The target is an alkaline-shock protein, or possibly one domain of it, from an unclassified Candidatus Omnitrophota bacterium. Its site combines an exposed strand edge with a neighboring helix and loops.

Target sequence: MSQDSIERNRDTDLGTVRINNDCITQIASMAAMEVKGVNSMGRGGDFQFLESLVRKTKPRGVKIQMKDNELKLTLFIIVEYGMEITKVADEVQVNAKRVVEKMTGLILSEVNVVVEAVHAHNQRRGG

Starting minibinder, 73 residues: SFELEIEGFDPNDPSLSLLMQEFKRYLLEQVELIKAEAEKRPNLTVTVRLSPGYIEPPEDAILPVVIVWNRRF

Backbone model:
Amino acid sequence: MSQDSIERNRDTDLGTVRINNDCITQIASMAAMEVKGVNSMGRGGDFQFLESLVRKTKPRGVKIQMKDNELKLTLFIIVEYGMEITKVADEVQVNAKRVVEKMTGLILSEVNVVVEAVHAHNQRRGG
Amino acid sequence: SFELEIEGFDPNDPSLSLLMQEFKRYLLEQVELIKAEAEKRPNLTVTVRLSPGYIEPPEDAILPVVIVWNRRF
């Protein structure tokens, strides 16, 4: 397996997903950030080994896997304190699937969300 | 399905700031909601891992967690 991002593809793959890889990452990240309760994208999967190479592109908080002509999307997010995490995660999955499939024409068979942290602002004294 | 791992997670630890204590209490409540949701939805698998890690920054509070929300369509 390549240490590069998921975008690495075969020479002969005529319907290669690589063309949309950076676009998929940007679309998915935007879709996740649209959901109420998402504070920010997380740092994402295994960029440690490729950080010098990938940092120029900086797809953060999105992992795309290509297996058996299936796209699997994993979104790493940080959630705001006080939100219902089940609702946020579900909305992220649904919105990301909908937007990515609409804009790319690809089918996402699995969308996974990893909540890496919960974030609260100290200015929030509330009640 | 639902899987939970908790290690050293004490929302009543007096050495923690009040905000961090509220954080941990909130997460325990969320775990209950997550469990109920995962039991109702056969296409959803959730793993929750709560650990004693925390960050008390000067401006924000960040509580690292791991909640893996897998969904097949």

The binder pairs backbone to backbone with the target between Ser109 and Asn122, while its first helix rests against target residues Tyr81 to Thr86. All structures and binding outcomes here are computed, not measured in a laboratory. Each step ranks a binder variant against the current lead, initially the starting design.

Binder Phe23, in the first helix, touches the target's Tyr81 and Ala120. Does methionine in its place help or hurt?

It helps predicted binding, and this variant becomes the current lead. Met23 keeps both contacts and adds target Val118, probably because a flexible chain fits this hydrophobic patch better than a rigid ring.

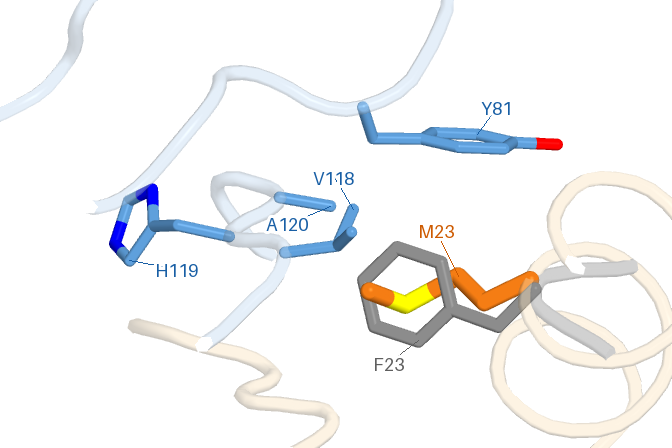
Methionine (new, orange) in place of Phe23 (old, gray), with target Tyr81, Val118 and Ala120 (blue). These views use one predicted model apiece and draw its polar contacts as dashes; the discussion ignores those that don't recur across predictions.

In the binder's loops, Pro58 grazes target Asn122, and Phe73 lies against target Gln93, Lys97 and Val111. Does isoleucine in place of Pro58, with tryptophan in place of Phe73, compromise binding?

No, predicted binding is intact, and the current lead stays. Ile58 makes no lasting contact, while Trp73 reproduces the old ring's contacts.

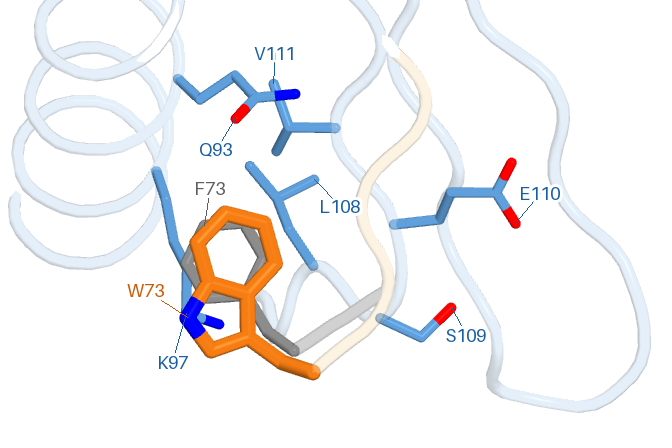
Tryptophan in place of Phe73, with target Gln93, Lys97 and Val111.

The binder's helical Gln30 touches target Ile85 and hydrogen-bonds to its backbone. What would you anticipate from phenylalanine in its place?

A predicted decline, so glutamine stays. Phe30 meets target Glu84 and Ile85 without the hydrogen bond, and its ring may be too bulky here.

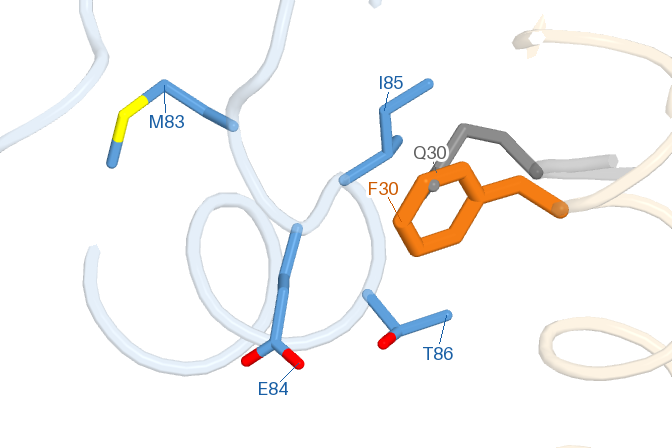
Phenylalanine in place of Gln30, with target Glu84 and Ile85.

Binder Glu22, on the same helix, brushes target Tyr81. Is binding lower or higher with isoleucine in its place?

Neither, as modelled. Ile22 settles against Tyr81, but binder Tyr26 loses its packing with target Met83, perhaps cancelling the benefit.

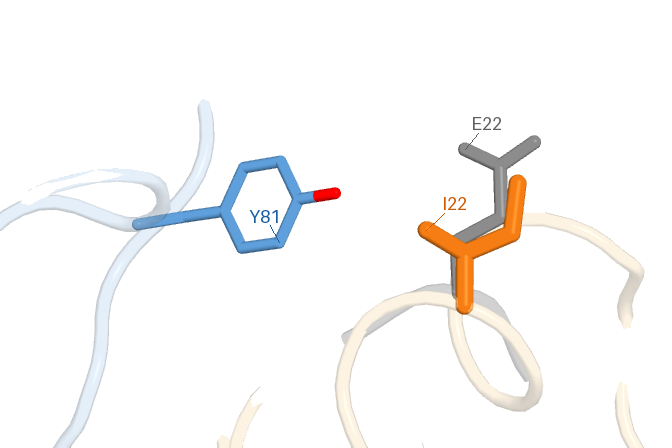
Isoleucine in place of Glu22, with target Tyr81.

Does glutamate in place of Pro58, the loop residue skimming target Asn122, cost us anything?

No, predicted binding holds level. Like isoleucine, Glu58 finds no steady partner, suggesting that this side chain contributes little.

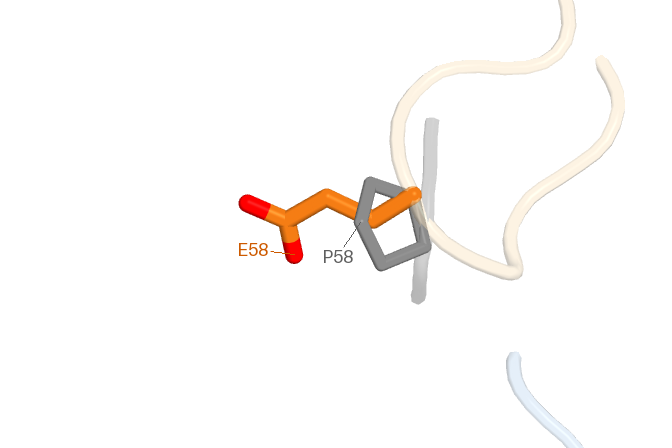
Glutamate in place of Pro58, with no target residue near enough to draw.

Besides its ring contacts, the binder's terminal Phe73 shares a backbone hydrogen bond with target Ser109. Does arginine in its place help or hurt?

Neither, in the prediction. Arg73 has no stable contact, and target Gln93 loses its interactions with binder Trp69 while gaining a hydrogen bond from binder Arg71. The contacts do not explain why such losses are tolerated.

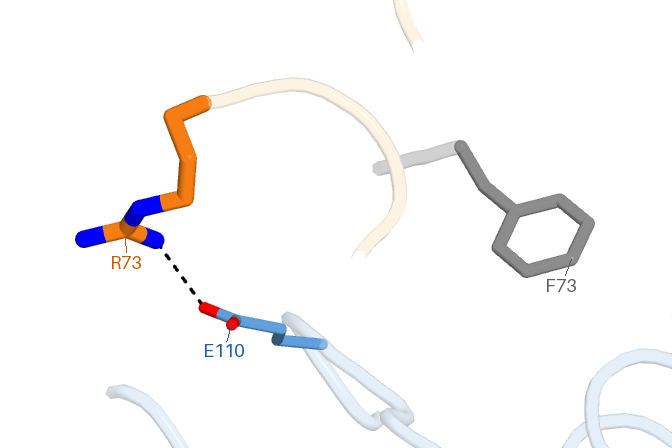
Arginine in place of Phe73, with target Glu110 and the old binder superimposed on the new pose.

Does isoleucine in place of Gln30, which hydrogen-bonds to the backbone of target Ile85, compromise binding?

No, computed binding is about the same. Ile30 touches Ile85 without that bond, so phenylalanine's setback more likely reflects its size or shape.

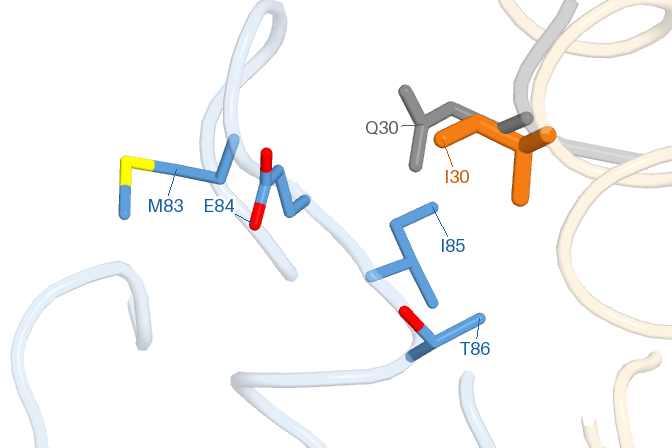
Isoleucine in place of Gln30, with target Glu84 and Ile85.

What would you expect from tyrosine in place of Phe73, whose ring meets target Gln93, Lys97 and Val111?

Essentially no predicted change. Tyr73 trades packing against Gln93 for target Ser109 and keeps its backbone bond, apparently an even exchange.

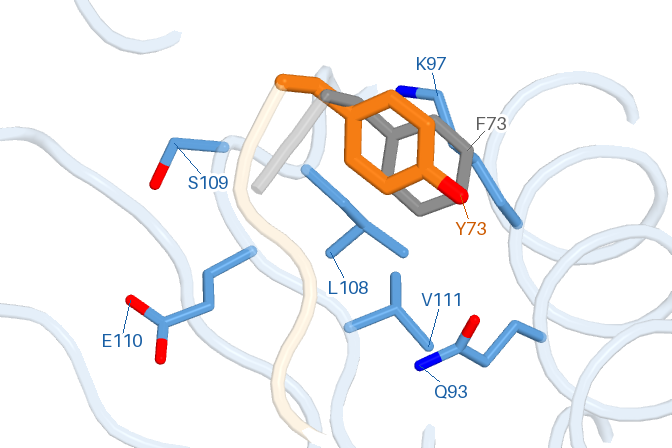
Tyrosine in place of Phe73, with target Lys97, Ser109 and Val111.

Binder loop residue Glu59 hydrogen-bonds through its backbone to target His121 and Asn122. Is binding lower or higher with arginine in its place?

Neither; the prediction is essentially the same. Arg59 only grazes Asn122, which suggests that these peripheral bonds are dispensable.

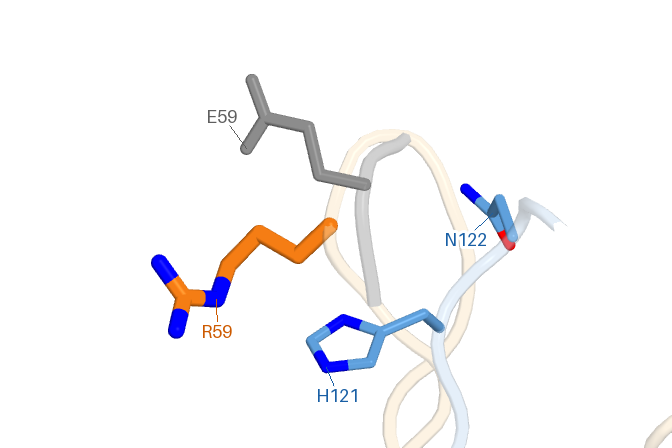
Arginine in place of Glu59, with target His121 and Asn122.

Arg72, on the binder's last strand, forms a salt bridge with target Glu110. Does glutamate in its place cost anything?

No cost is predicted, nor any gain. Glu72 still touches Glu110 despite their like charges, possibly because surrounding water softens the repulsion.

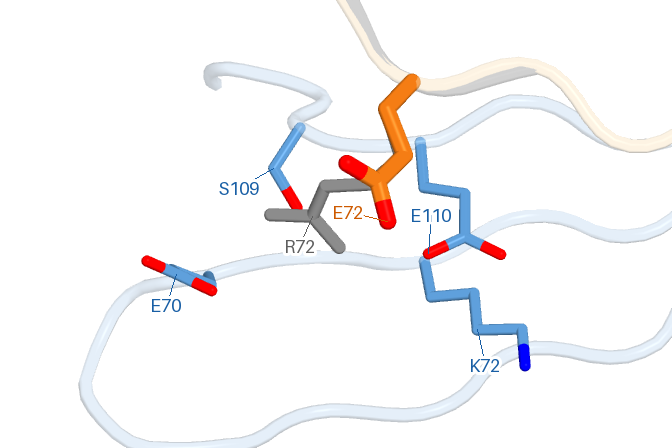
Glutamate in place of Arg72, with target Lys72 and Glu110.

Binder Val65, in a loop between strands, nestles against target Val115 and Ala117. Does histidine in its place help or hurt?

It hurts predicted binding, so valine stays. His65 keeps the backbone bond to target Glu116 but loses both nonpolar contacts, and is probably too large or polar for them. Elsewhere, binder Glu59 loses its bond to target Asn122, while binder Asn70 gains one to target Asn112.

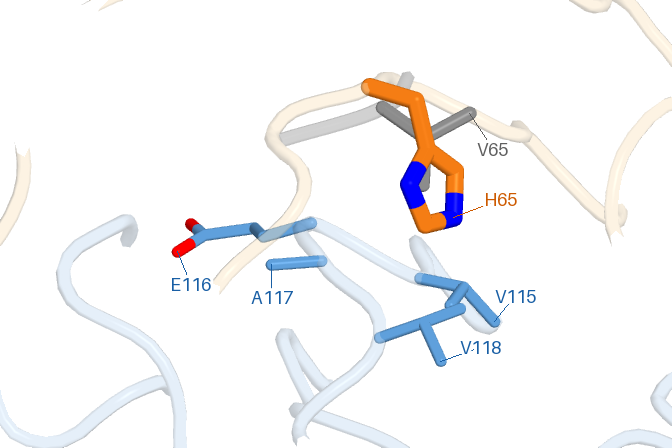
Histidine in place of Val65, with target Val115, Glu116 and Ala117.

On the binder's strands, Pro57 brushes target Asn122 and Asn70 rests on target Asn112. Does threonine in place of Pro57, with arginine in place of Asn70, compromise binding?

It doesn't; the pair strengthens predicted binding, and both join Met23 in the current lead. The backbone of Thr57 hydrogen-bonds to Asn122, while Arg70 keeps the Asn112 contact. Removing proline may free the backbone, but neither substitution can be credited alone.

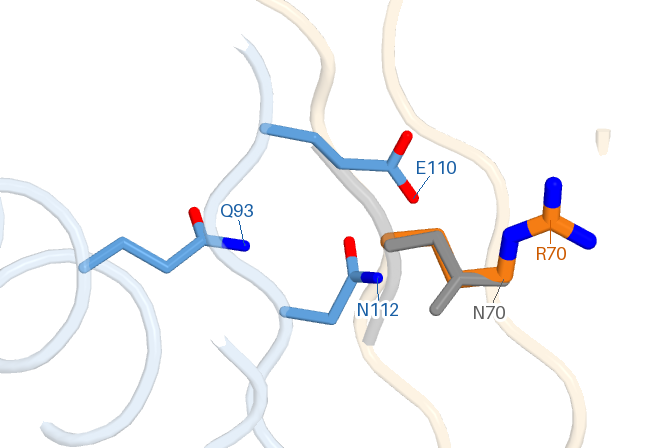
Arginine in place of Asn70, with target Gln93, Glu110 and Asn112.

Binder strand residue Leu63 pairs its backbone with target Val118. What would you anticipate from asparagine in its place?

Essentially no change in modelled binding. Asn63 keeps the same bond, which presumably does not depend on leucine's side chain.

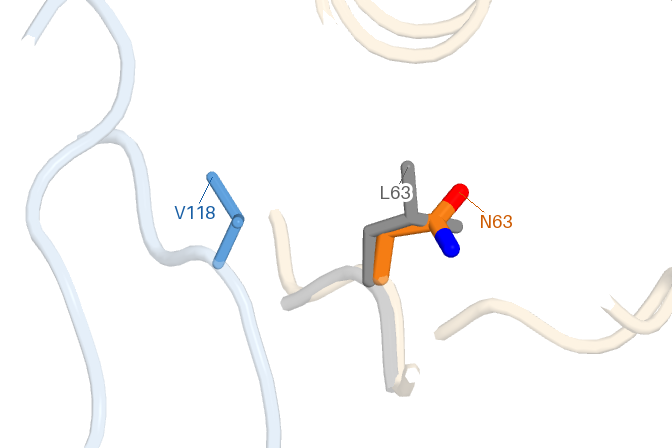
Asparagine in place of Leu63, with target Val118.

Asp60, on the same binder strand, touches and hydrogen-bonds to target His119. Is binding lower or higher with asparagine in its place?

Neither, as computed. Asn60 preserves both interactions, so the negative charge seems unnecessary.

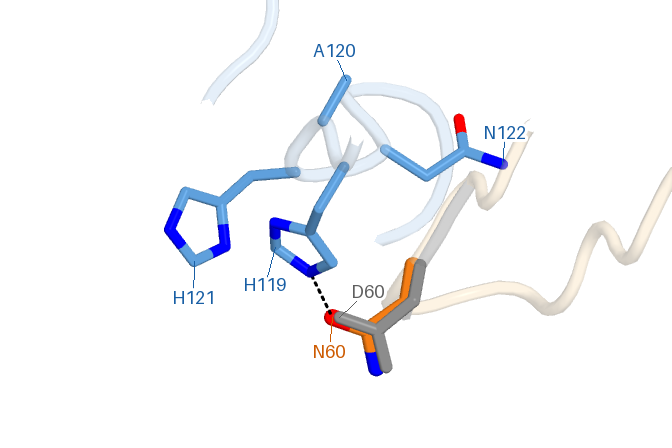
Asparagine in place of Asp60, with target His119 and His121.

Does serine in place of Glu22, the helix residue just reaching target Tyr81, cost us anything?

No, predicted binding holds steady. Ser22 touches Tyr81 just as lightly, and with isoleucine also neutral, the position looks permissive.

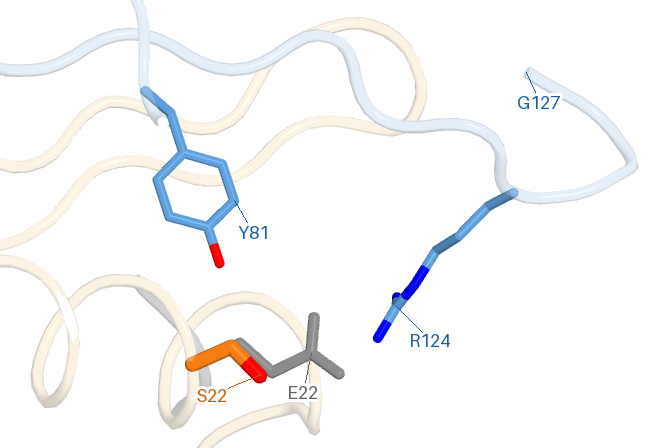
Serine in place of Glu22, with target Tyr81 and Arg124.

Trp69, on the binder's last strand, contacts target Thr86, Ala89, Gln93 and Val113, and its side chain hydrogen-bonds to Gln93. Does phenylalanine in its place help or hurt?

It helps, by prediction, and enters the current lead. Phe69 lies against target Ile85, Thr86 and Ala89, holding Gln93 and Val113 only through its backbone. Binder Glu37 takes over from Ile34 at target Thr86, and binder Ile67 loses its packing with target Val115. The smaller ring may sit better against the target helix.

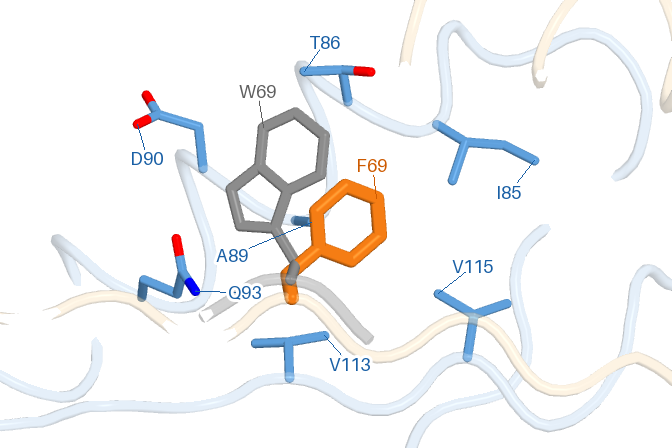
Phenylalanine in place of Trp69, with target Ile85, Thr86, Ala89 and Gln93.

Target Asn122 touches the binder's helical Leu19 and pairs with the backbone of binder Glu59. Does methionine in place of Leu19, with aspartate in place of Glu59, compromise binding?

No, predicted binding is about the same. Met19 only skims target His121 and Asn122, Asp59 keeps the backbone bond, and binder Tyr26 gains a hydrogen bond to target Gly82. These small shifts may balance.

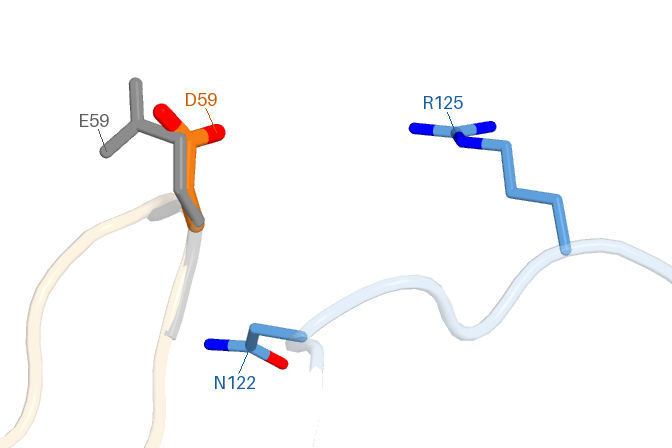
Aspartate in place of Glu59, with target Asn122 and Arg125.

Binder loop residue Gly53 has no regular target contact, and strand residue Pro64 grazes target Glu116 and Ala117. What would you expect from aspartate in place of Gly53 with phenylalanine in place of Pro64?

Essentially no predicted change, so neither is kept. Asp53 stays unengaged, and Phe64 rests on Ala117, apparently to little effect.

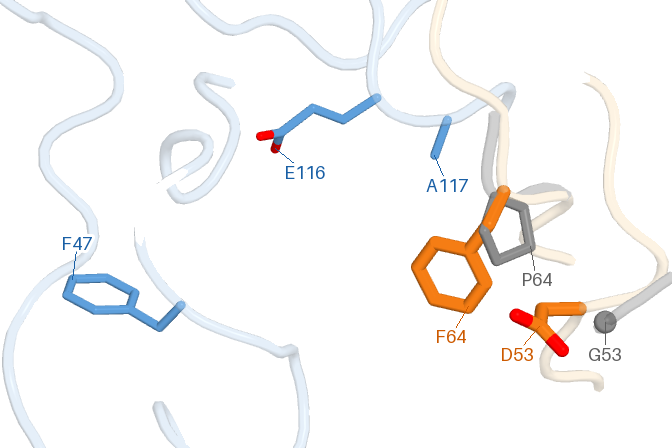
Phenylalanine in place of Pro64 and aspartate in place of Gly53, with target Phe47, Glu116 and Ala117.

The best design overall carries Met23, Thr57, Phe69 and Arg70. It ranks far above the start in predicted binding, with a confidently modelled interface.

Its sequence: SFELEIEGFDPNDPSLSLLMQEMKRYLLEQVELIKAEAEKRPNLTVTVRLSPGYIETPEDAILPVVIVFRRRF

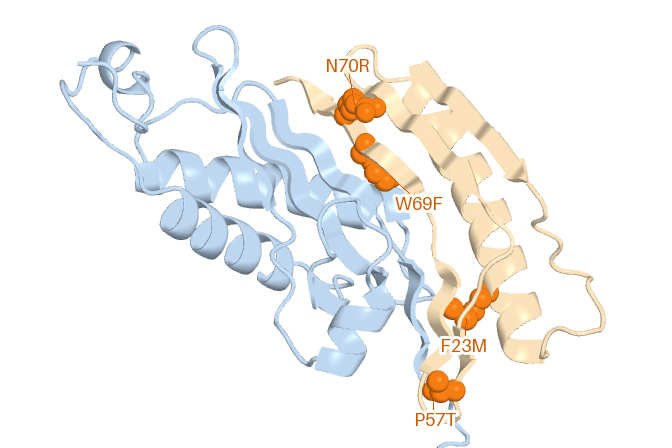
The whole final complex, with the target pale blue, the binder pale orange and side chains that differ from the start as orange spheres.

For this target, the predictions favor backbone pairing along the exposed strand, through binder positions 61, 63, 65, 67, 69 and 71, supported by well-fitted hydrophobic side chains. They prefer flexible methionine at 23 against target Tyr81, Val118 and Ala120, small valine at 65 against target Val115 and Ala117, and phenylalanine over tryptophan at 69 against the target helix. Threonine at 57 and arginine at 70 are favored as a pair. Binder Tyr26 and the salt bridges from binder Arg41 and Arg71 to target Asp90 remain in the interface, though no substitution tests them.

Binder positions 22, 58, 59, 72 and 73 tolerate the alternatives tried, as do 60 and 63 with asparagine. The predictions argue against histidine at 65 and against a bulky aromatic ring at 30, where either glutamine or isoleucine serves.